# Interface mutations in a minibinder designed against aspartate kinase

The target was an aspartate kinase from Eubacteriaceae, possibly a single domain of the enzyme.

Target sequence: MRMRKEDSLIKAITIDEDIAKISVMEVPDKPGIAFNLFSSIANEGIKIESITQNVNRSQVNDITFTVPTDEFEKAFKITSDFAIEVGATKVLYDKGVAKLSVIGSGMVASTQVASRVFKALYEKGVNIQMISTSEVKISCVIEKDKAKEALKQIYKEFEVE

Starting binder, 87 residues: QKLDKKDEKELKEKEQEIYDELFEIYKKMYKAFKKKGGKLTSSDMKKFQKKFEDLKKKNSSIFNSENGDILNLFMSLYESKIKKYLQ

Predicted structure:
Amino acid sequence: MRMRKEDSLIKAITIDEDIAKISVMEVPDKPGIAFNLFSSIANEGIKIESITQNVNRSQVNDITFTVPTDEFEKAFKITSDFAIEVGATKVLYDKGVAKLSVIGSGMVASTQVASRVFKALYEKGVNIQMISTSEVKISCVIEKDKAKEALKQIYKEFEVE
Amino acid sequence: QKLDKKDEKELKEKEQEIYDELFEIYKKMYKAFKKKGGKLTSSDMKKFQKKFEDLKKKNSSIFNSENGDILNLFMSLYESKIKKYLQ
């Protein structure tokens, strides 16, 4: 049983299984283009949970985000229309994802805590699809089928029982 | 077709492949719409309708499965767009 100073900062480890992931591939890298997508989604009252944008060297961007499962149909329609209009090459979606979050008081997003989260997930063969961090939270989007196993491994790593 | 004999991962990958084909047809339809000044001809409309229907028939087992809900959603999006593009 291993204890570190950081471990006392962790208050909760949670799983959210009611999310879906949408990706738009090779969106032209033009000012305001991502804003147009997210404004359209926001105008329908859809809460976007996580956003990642990969800027690449071909002057295109991949945009990935998550929405609540019950908002997926609306978000998917809006995103598909957007993708067609801007000339994106592909829209991907995945309803088989979950968000694992390690929540605490300050310094939770430290390099040491994040590294231990990633190590624990890697040791169980859990692929991390998206990562987001804040001062108090580290969140990983992972396969839903592995959510319970991942949660158990994170509990073991931080000795939260 | 019997979905209980298929790996869920394999079916999900197949669903995405079929969606990619639908997306390409829709993209071609949108380009035709824009090229013709915001209106499809009846001939274009019938051509794209047939392409969507043929793809749905070819993959009817997937469209009728739990993993087919997204494909059917996209087909309904197509149907609403064809009405818009005709007018």
């Amino acid at each position: 049983m291993r204890m570190r100073k950081e471990d006392s900062l962790i208050k909760a480890i949670t799983i959210d299984e009611d999310i879906a992931k949408i990706s738009v591939m090779e969106v032209p890298d033009k000012p305001g283009i991502a804003f147009n997508l997210f404004s359209s989604i926001a105008n329908e009252g859809i809460k976007i949970e996580s956003i990642t944008q990969n800027v690449n060297r071909s002057q295109v961007n991949d945009i990935t985000f998550t929405v609540p499962t019950d908002e997926f149909e609306k978000a998917f329609k809006i995103t598909s229309d957007f993708a067609i209009e801007v000339g994106a090459t592909k829209v991907l979606y995945d309803k088989g994802v979950a968000k694992l979050s390690v929540i605490g008081s300050g310094m939770v997003a430290s390099t040491q805590v994040a590294s231990r989260v990633f190590k624990a997930l890697y040791e169980k063969g859990v692929n991390i699809q998206m990562i987001s961090t804040s001062e108090v939270k580290i969140s990983c989007v992972i396969e839903k089928d592995k959510a319970k196993e991942a949660l158990k491994q994170i509990y073991k790593e931080f000795e939260v029982e | 077709q019997k979905l209980d004999k298929k790996d869920e991962k394999e079916l999900k990958e197949k669903e995405q492949e079929i969606y990619d084909e639908l997306f390409e047809i829709y993209k071609k339809m949108y380009k035709a719409f824009k090229k013709k000044g915001g209106k499809l001809t009846s001939s274009d409309m019938k051509k794209f309708q047939k392409k969507f229907e043929d793809l749905k028939k070819k993959n009817s087992s997937i469209f009728n499965s739990e993993n087919g809900d997204i494909l059917n959603l996209f087909m309904s999006l197509y149907e609403s767009k064809i009405k818009k593009y005709l007018q």

The site centred on a target helix running through F72, F76, K77, S80, D81 and I84, and on the adjoining strand from T89 to D94. Binder helix 1 lay along the strand and reached the target helix, which binder helix 3 also contacted.

All structures and mutational effects were computational predictions, not measurements. Each step was compared with the parent, the best design up to that point. Mutations always refer to the binder, and target residues are labelled as such.

## Step 1. F23Y+L73Q+F74M

F23Y+L73Q+F74M was predicted to weaken binding severely, and the complex could not be modelled reliably. In the parent, F23 lay against target A83, I84 and T89–V91, L73 against target E73 and K77, and F74 against target F76 and S80. Added polarity at 23 or 73 may have disturbed this packing, but the effects were not separable.

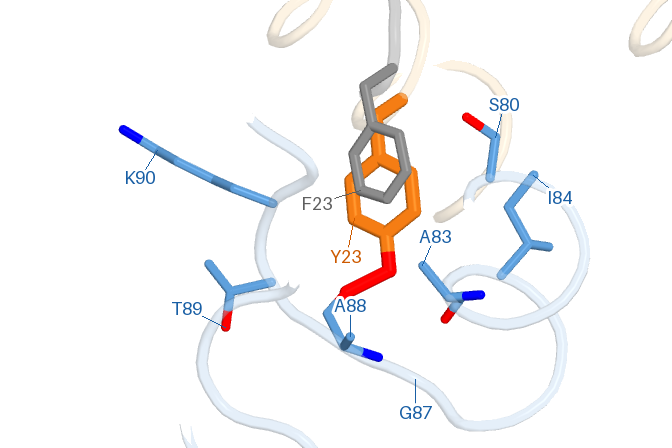
F23Y near target A83, I84 and K90, with the old side chain gray, the new one orange and target residues blue. Throughout, dashed lines are the polar contacts of just the one model drawn; some don't hold up in repeat predictions, and the text doesn't count them.

## Step 2. F23H+K81F

This pair, F23H+K81F, was predicted to be highly damaging and left the binder's placement uncertain. Histidine offered a smaller, more polar ring to the largely nonpolar patch around target I84 and V91. Phenylalanine could not keep the salt bridge from binder K81 to target D81. Either change could have been responsible.

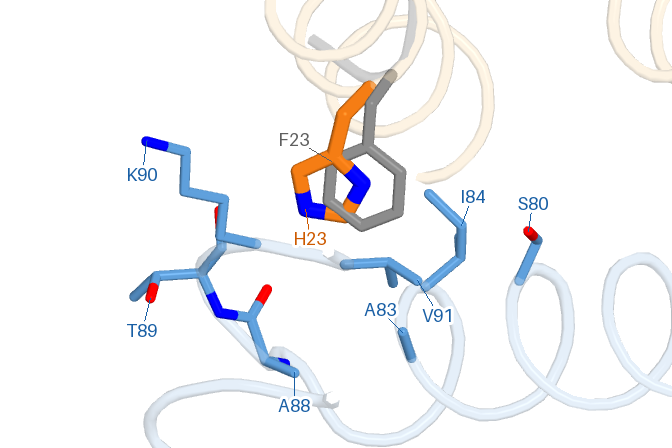
F23H beside target A83, I84 and V91, with the variant superimposed on the parent's pose.

## Step 3. D20E

D20E alone was predicted to diminish binding sharply, with no dependable binding mode remaining. D20 had formed a salt bridge with target K90. Glutamate keeps the charge but adds a methylene, suggesting that the reach of the side chain mattered here.

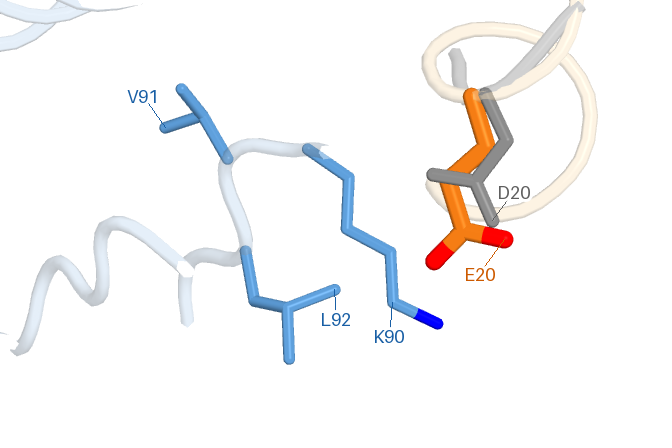
D20E alongside target K90, V91 and L92.

## Step 4. Y19Q

Weaker binding was predicted for Y19Q, whose complex was too uncertain to interpret. Y19 had rested on target F76, V91 and Y93 and hydrogen-bonded to target S80. Glutamine can also form hydrogen bonds, so the broad aromatic surface was probably what it failed to replace.

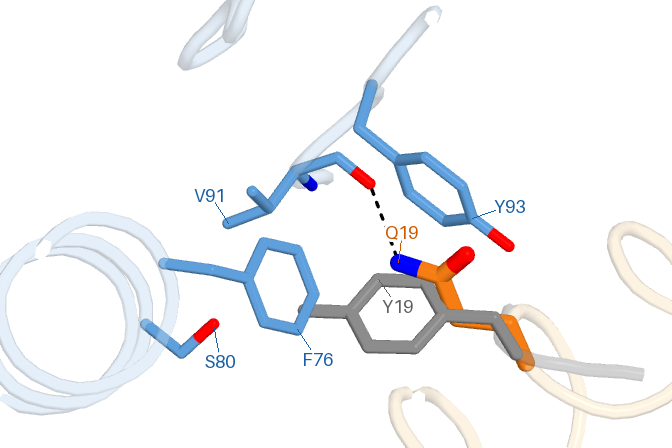
Y19Q among target F76, S80, V91 and Y93.

## Step 5. I70L

I70L was predicted to be tolerated, without improving on the parent, which was retained. Leucine kept isoleucine's contacts with target F72, F76 and Y93 but lost that with target K95, while binder Q16 and L77 gained packing. The aromatic cluster apparently accepted either aliphatic shape.

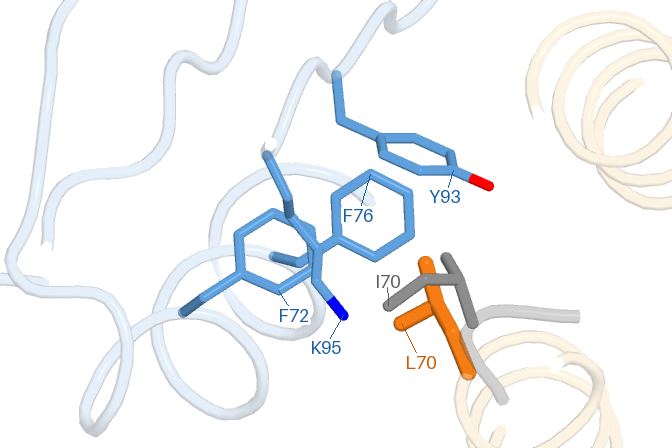
I70L with target F72, F76, Y93 and K95.

## Step 6. K12S+D20E+L77E

K12S+D20E+L77E was predicted to be very damaging, yielding no trustworthy complex. D20E had been enough for such a loss in step 3. In addition, serine removed the charge that paired K12 with target D94, and glutamate replaced the loosely contacting L77 near acidic target D81.

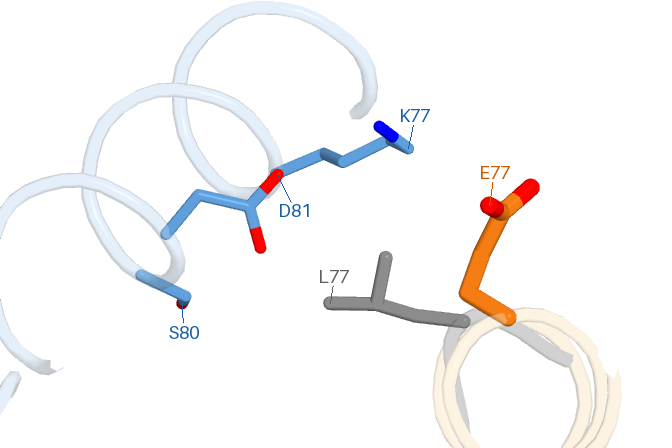
L77E near target K77, S80 and D81.

## Step 7. E15V

E15V was predicted to leave binding about unchanged and was not adopted. E15 had lain against target Y93, which the shorter valine only grazed. Binder Y19 also lost contact with that ring, while F74 gained contact with target I84. The glutamate thus seemed dispensable.

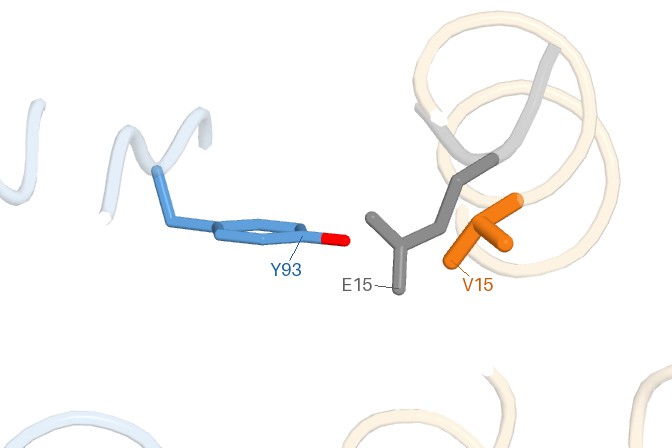
E15V next to target Y93.

## Step 8. Y30L+S76R+L77I

Binding was predicted to diminish with Y30L+S76R+L77I, and the binder's position became unclear. Y30 had covered target I84 and E85, whereas binder S76 and L77 had made only glancing contacts. Losing the ring, or placing arginine near positively charged target K77, might explain the result.

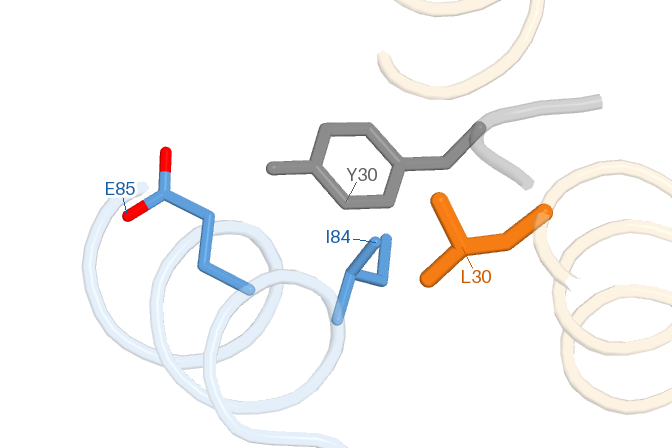
Y30L beside target I84 and E85.

## Step 9. E24L+Y26R+I70T

E24L+Y26R+I70T was predicted to strengthen binding and became the parent. R26 kept the tyrosine's packing on target I84 and turned its hydrogen bond to target D81 into a salt bridge. T70 gave up target F72 and F76, stayed against target Y93 and hydrogen-bonded to target K95.

L24 made no lasting contact, where glutamate had brushed target T89, but binder K27 gained a hydrogen bond to the backbone of target A88. The new polar interactions may have outweighed the lost packing, although no single mutation could be credited.

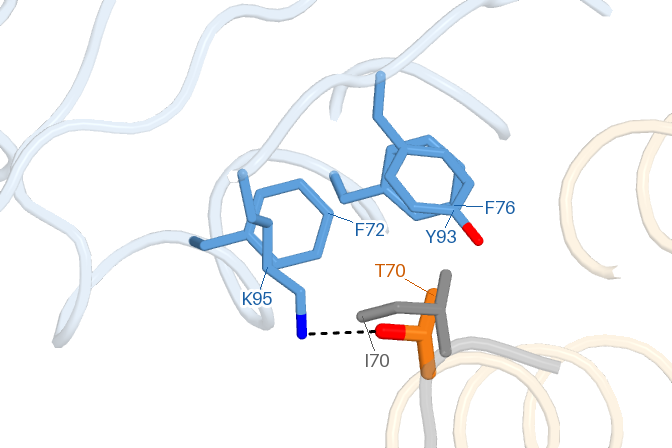
I70T with target F72, F76, Y93 and K95.

## Step 10. F23K+D69N

A steep loss of binding was predicted for F23K+D69N, with no credible docking. D69 had only skimmed target E73, making F23K the likelier cause. It exchanged a well-packed ring for a positive charge beside target I84, V91 and the like-charged K90.

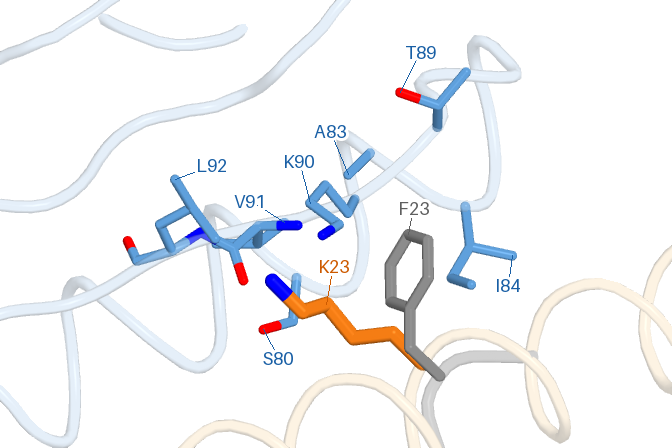
F23K near target I84, K90 and V91, with the variant overlaid on the parent's pose.

## Step 11. T70I+L77Y

T70I+L77Y was predicted to boost binding greatly, and both mutations were carried forward. Restoring isoleucine traded the hydrogen bond to target K95 for renewed packing on target F72. Binder Y77 kept leucine's contact with target K77 and added both packing and a hydrogen bond with target D81.

Binder E15 and Y19 returned to target Y93, while R26 lost its salt bridge and Y19 its hydrogen bond. Better coverage of the target helix plausibly drove the gain, though the two mutations were not tested apart.

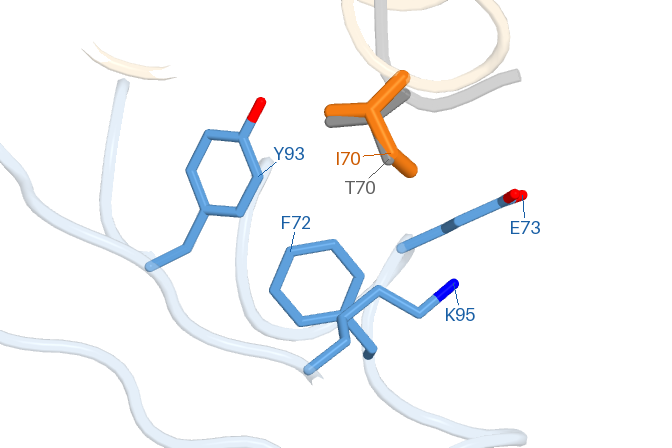
T70I near target F72, E73, Y93 and K95.

## Step 12. D20N+K27M+Y78R

The triple mutation D20N+K27M+Y78R was predicted to weaken binding markedly. Neutral N20 lost the salt bridge to target K90, and R78 left the interface, where tyrosine had hydrogen-bonded to target S80. M27 kept lysine's contact with target I84 and added target G87. The salt bridge from binder K12 to target D94 also disappeared, and R26 regaining its own evidently did not compensate.

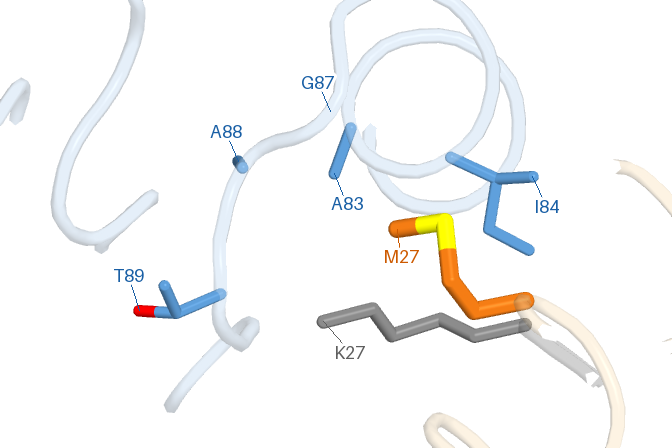
K27M near target I84, G87 and A88.

## Step 13. F74M

F74M was predicted to be advantageous and entered the parent. Methionine touched target F76 and K77, just as phenylalanine had. The gains lay nearby: binder I70 reached target F76 and K95, and Y78 settled against target S80. The flexible side chain may have let helix 3 seat more closely. In this background at least, F74M did not reproduce the loss of step 1.

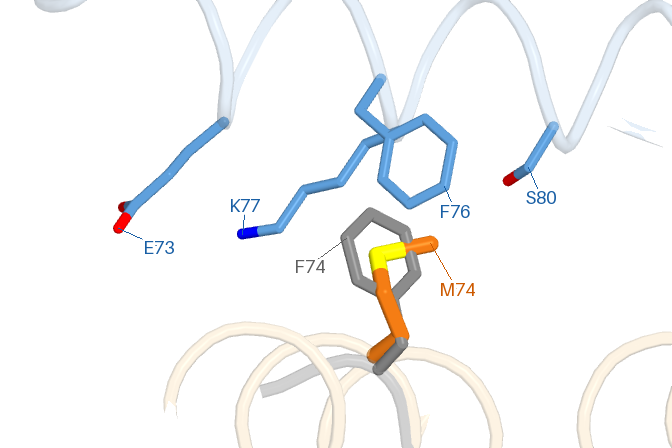
F74M with target E73, F76, K77 and S80.

## Step 14. D20S+F23L+M74Y

D20S+F23L+M74Y was predicted to be severely damaging, and no reliable complex emerged. Serine could not form the salt bridge to target K90, leucine offered less surface to target I84 and V91, and tyrosine put a rigid ring back against target F76 and K77. All were plausible contributors.

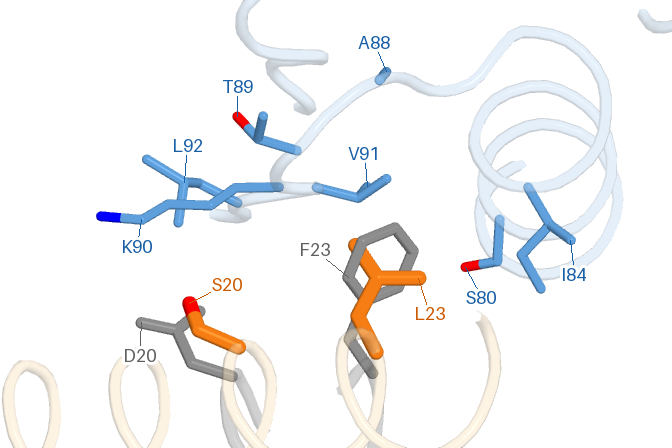
F23L and D20S near target I84, K90 and V91.

## Step 15. K5F+L71H+L73A

K5F+L71H+L73A was predicted to diminish binding. A73 still touched target E73 but, unlike leucine, fell short of target K77. H71 turned a marginal contact with target Y93 into a hydrogen bond, while binder E15 lost its hold on that residue. F5 lost lysine's faint contact with target D145. The new bond apparently did not offset these losses.

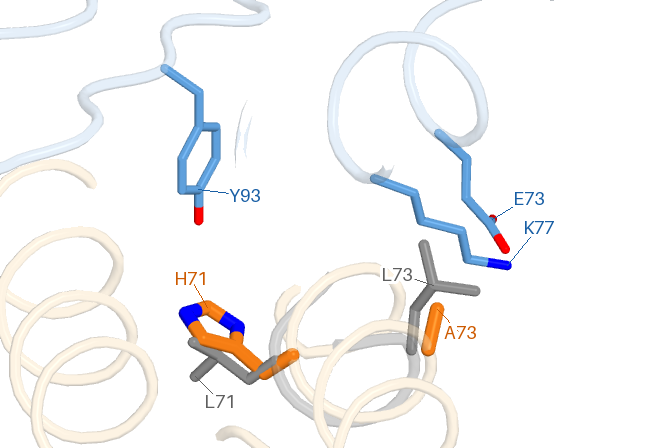
L73A and L71H with target E73, K77 and Y93.

## Step 16. E15R+I70L+L73F

Binding was predicted to weaken with E15R+I70L+L73F. R15 lost glutamate's hydrogen bond and most of its contact with target Y93, L70 lost target K95, and F73 kept leucine's partners. Packing by binder Y19, Y30 and Y78 also thinned. Similar changes at 15 and 70 had been tolerated earlier, which tentatively implicated the bulkier F73 or the combination.

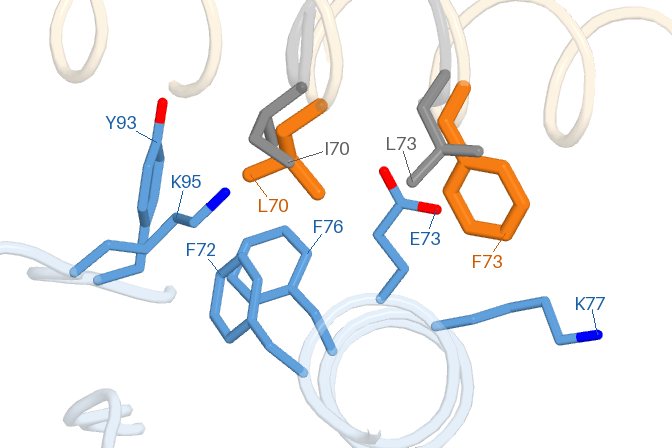
I70L and L73F near target F72, E73, F76, K77 and Y93.

## Step 17. E15K+R26S

E15K+R26S was predicted to be roughly neutral, so the parent stood. K15 lost the hydrogen bond to target Y93, and S26 only grazed target I84, against which arginine had packed. Binder Y19 and Y78 gained hydrogen bonds to target S80 and D81, respectively, perhaps balancing the lost packing.

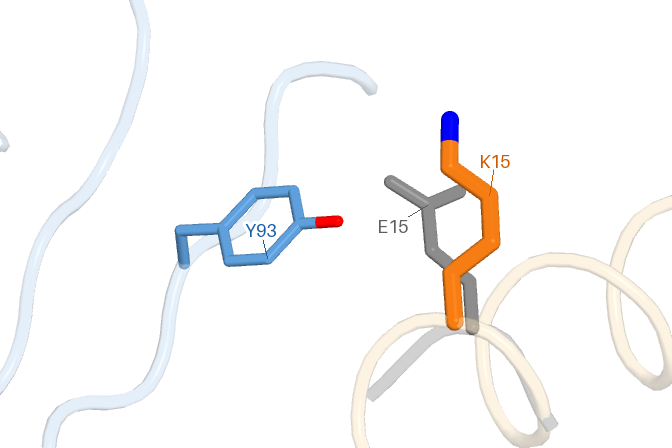
E15K next to target Y93.

## Final design and the preferences of the site

The best design came from step 13. It carried E24L+Y26R+F74M+L77Y relative to the start and was predicted to bind far more strongly, with a confidently modelled interface.

Final binder: QKLDKKDEKELKEKEQEIYDELFLIRKKMYKAFKKKGGKLTSSDMKKFQKKFEDLKKKNSSIFNSENGDILNLMMSYYESKIKKYLQ

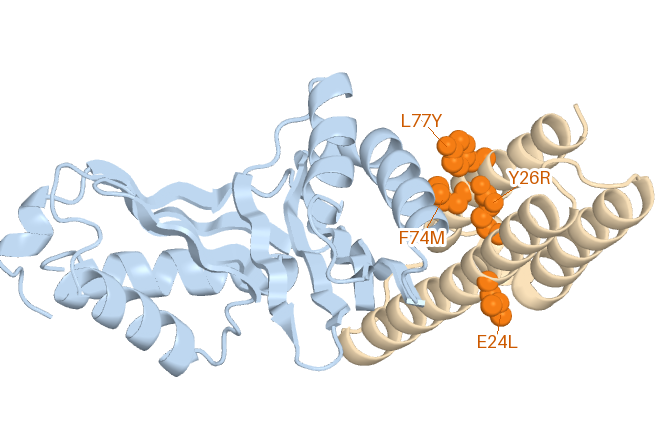
The final complex, with the target pale blue, the binder pale orange and side chains differing from the start as orange spheres.

On binder helix 1, the predictions favored an aromatic Y19 over target F76, V91 and Y93, and a short, acidic D20 facing target K90. They also favored keeping F23 against target A83, I84 and V91, although its replacements were never tested alone. K12 paired with target D94, Q16 hydrogen-bonded to the strand backbone and Y30 covered target I84 in both the starting and final designs. Positions 15 and 26 were more permissive.

On binder helix 3, the favored arrangement was an aliphatic residue at 70 against the target's aromatic cluster, leucine at 73 and flexible methionine at 74. Tyrosine at 77, together with K81, engaged target D81, and Y78 hydrogen-bonded to target S80.

The predictions argued most directly against lengthening D20 or replacing the ring of Y19 with glutamine. Combinations that removed the charge at 20, or replaced F23 or L73, also consistently fared worse.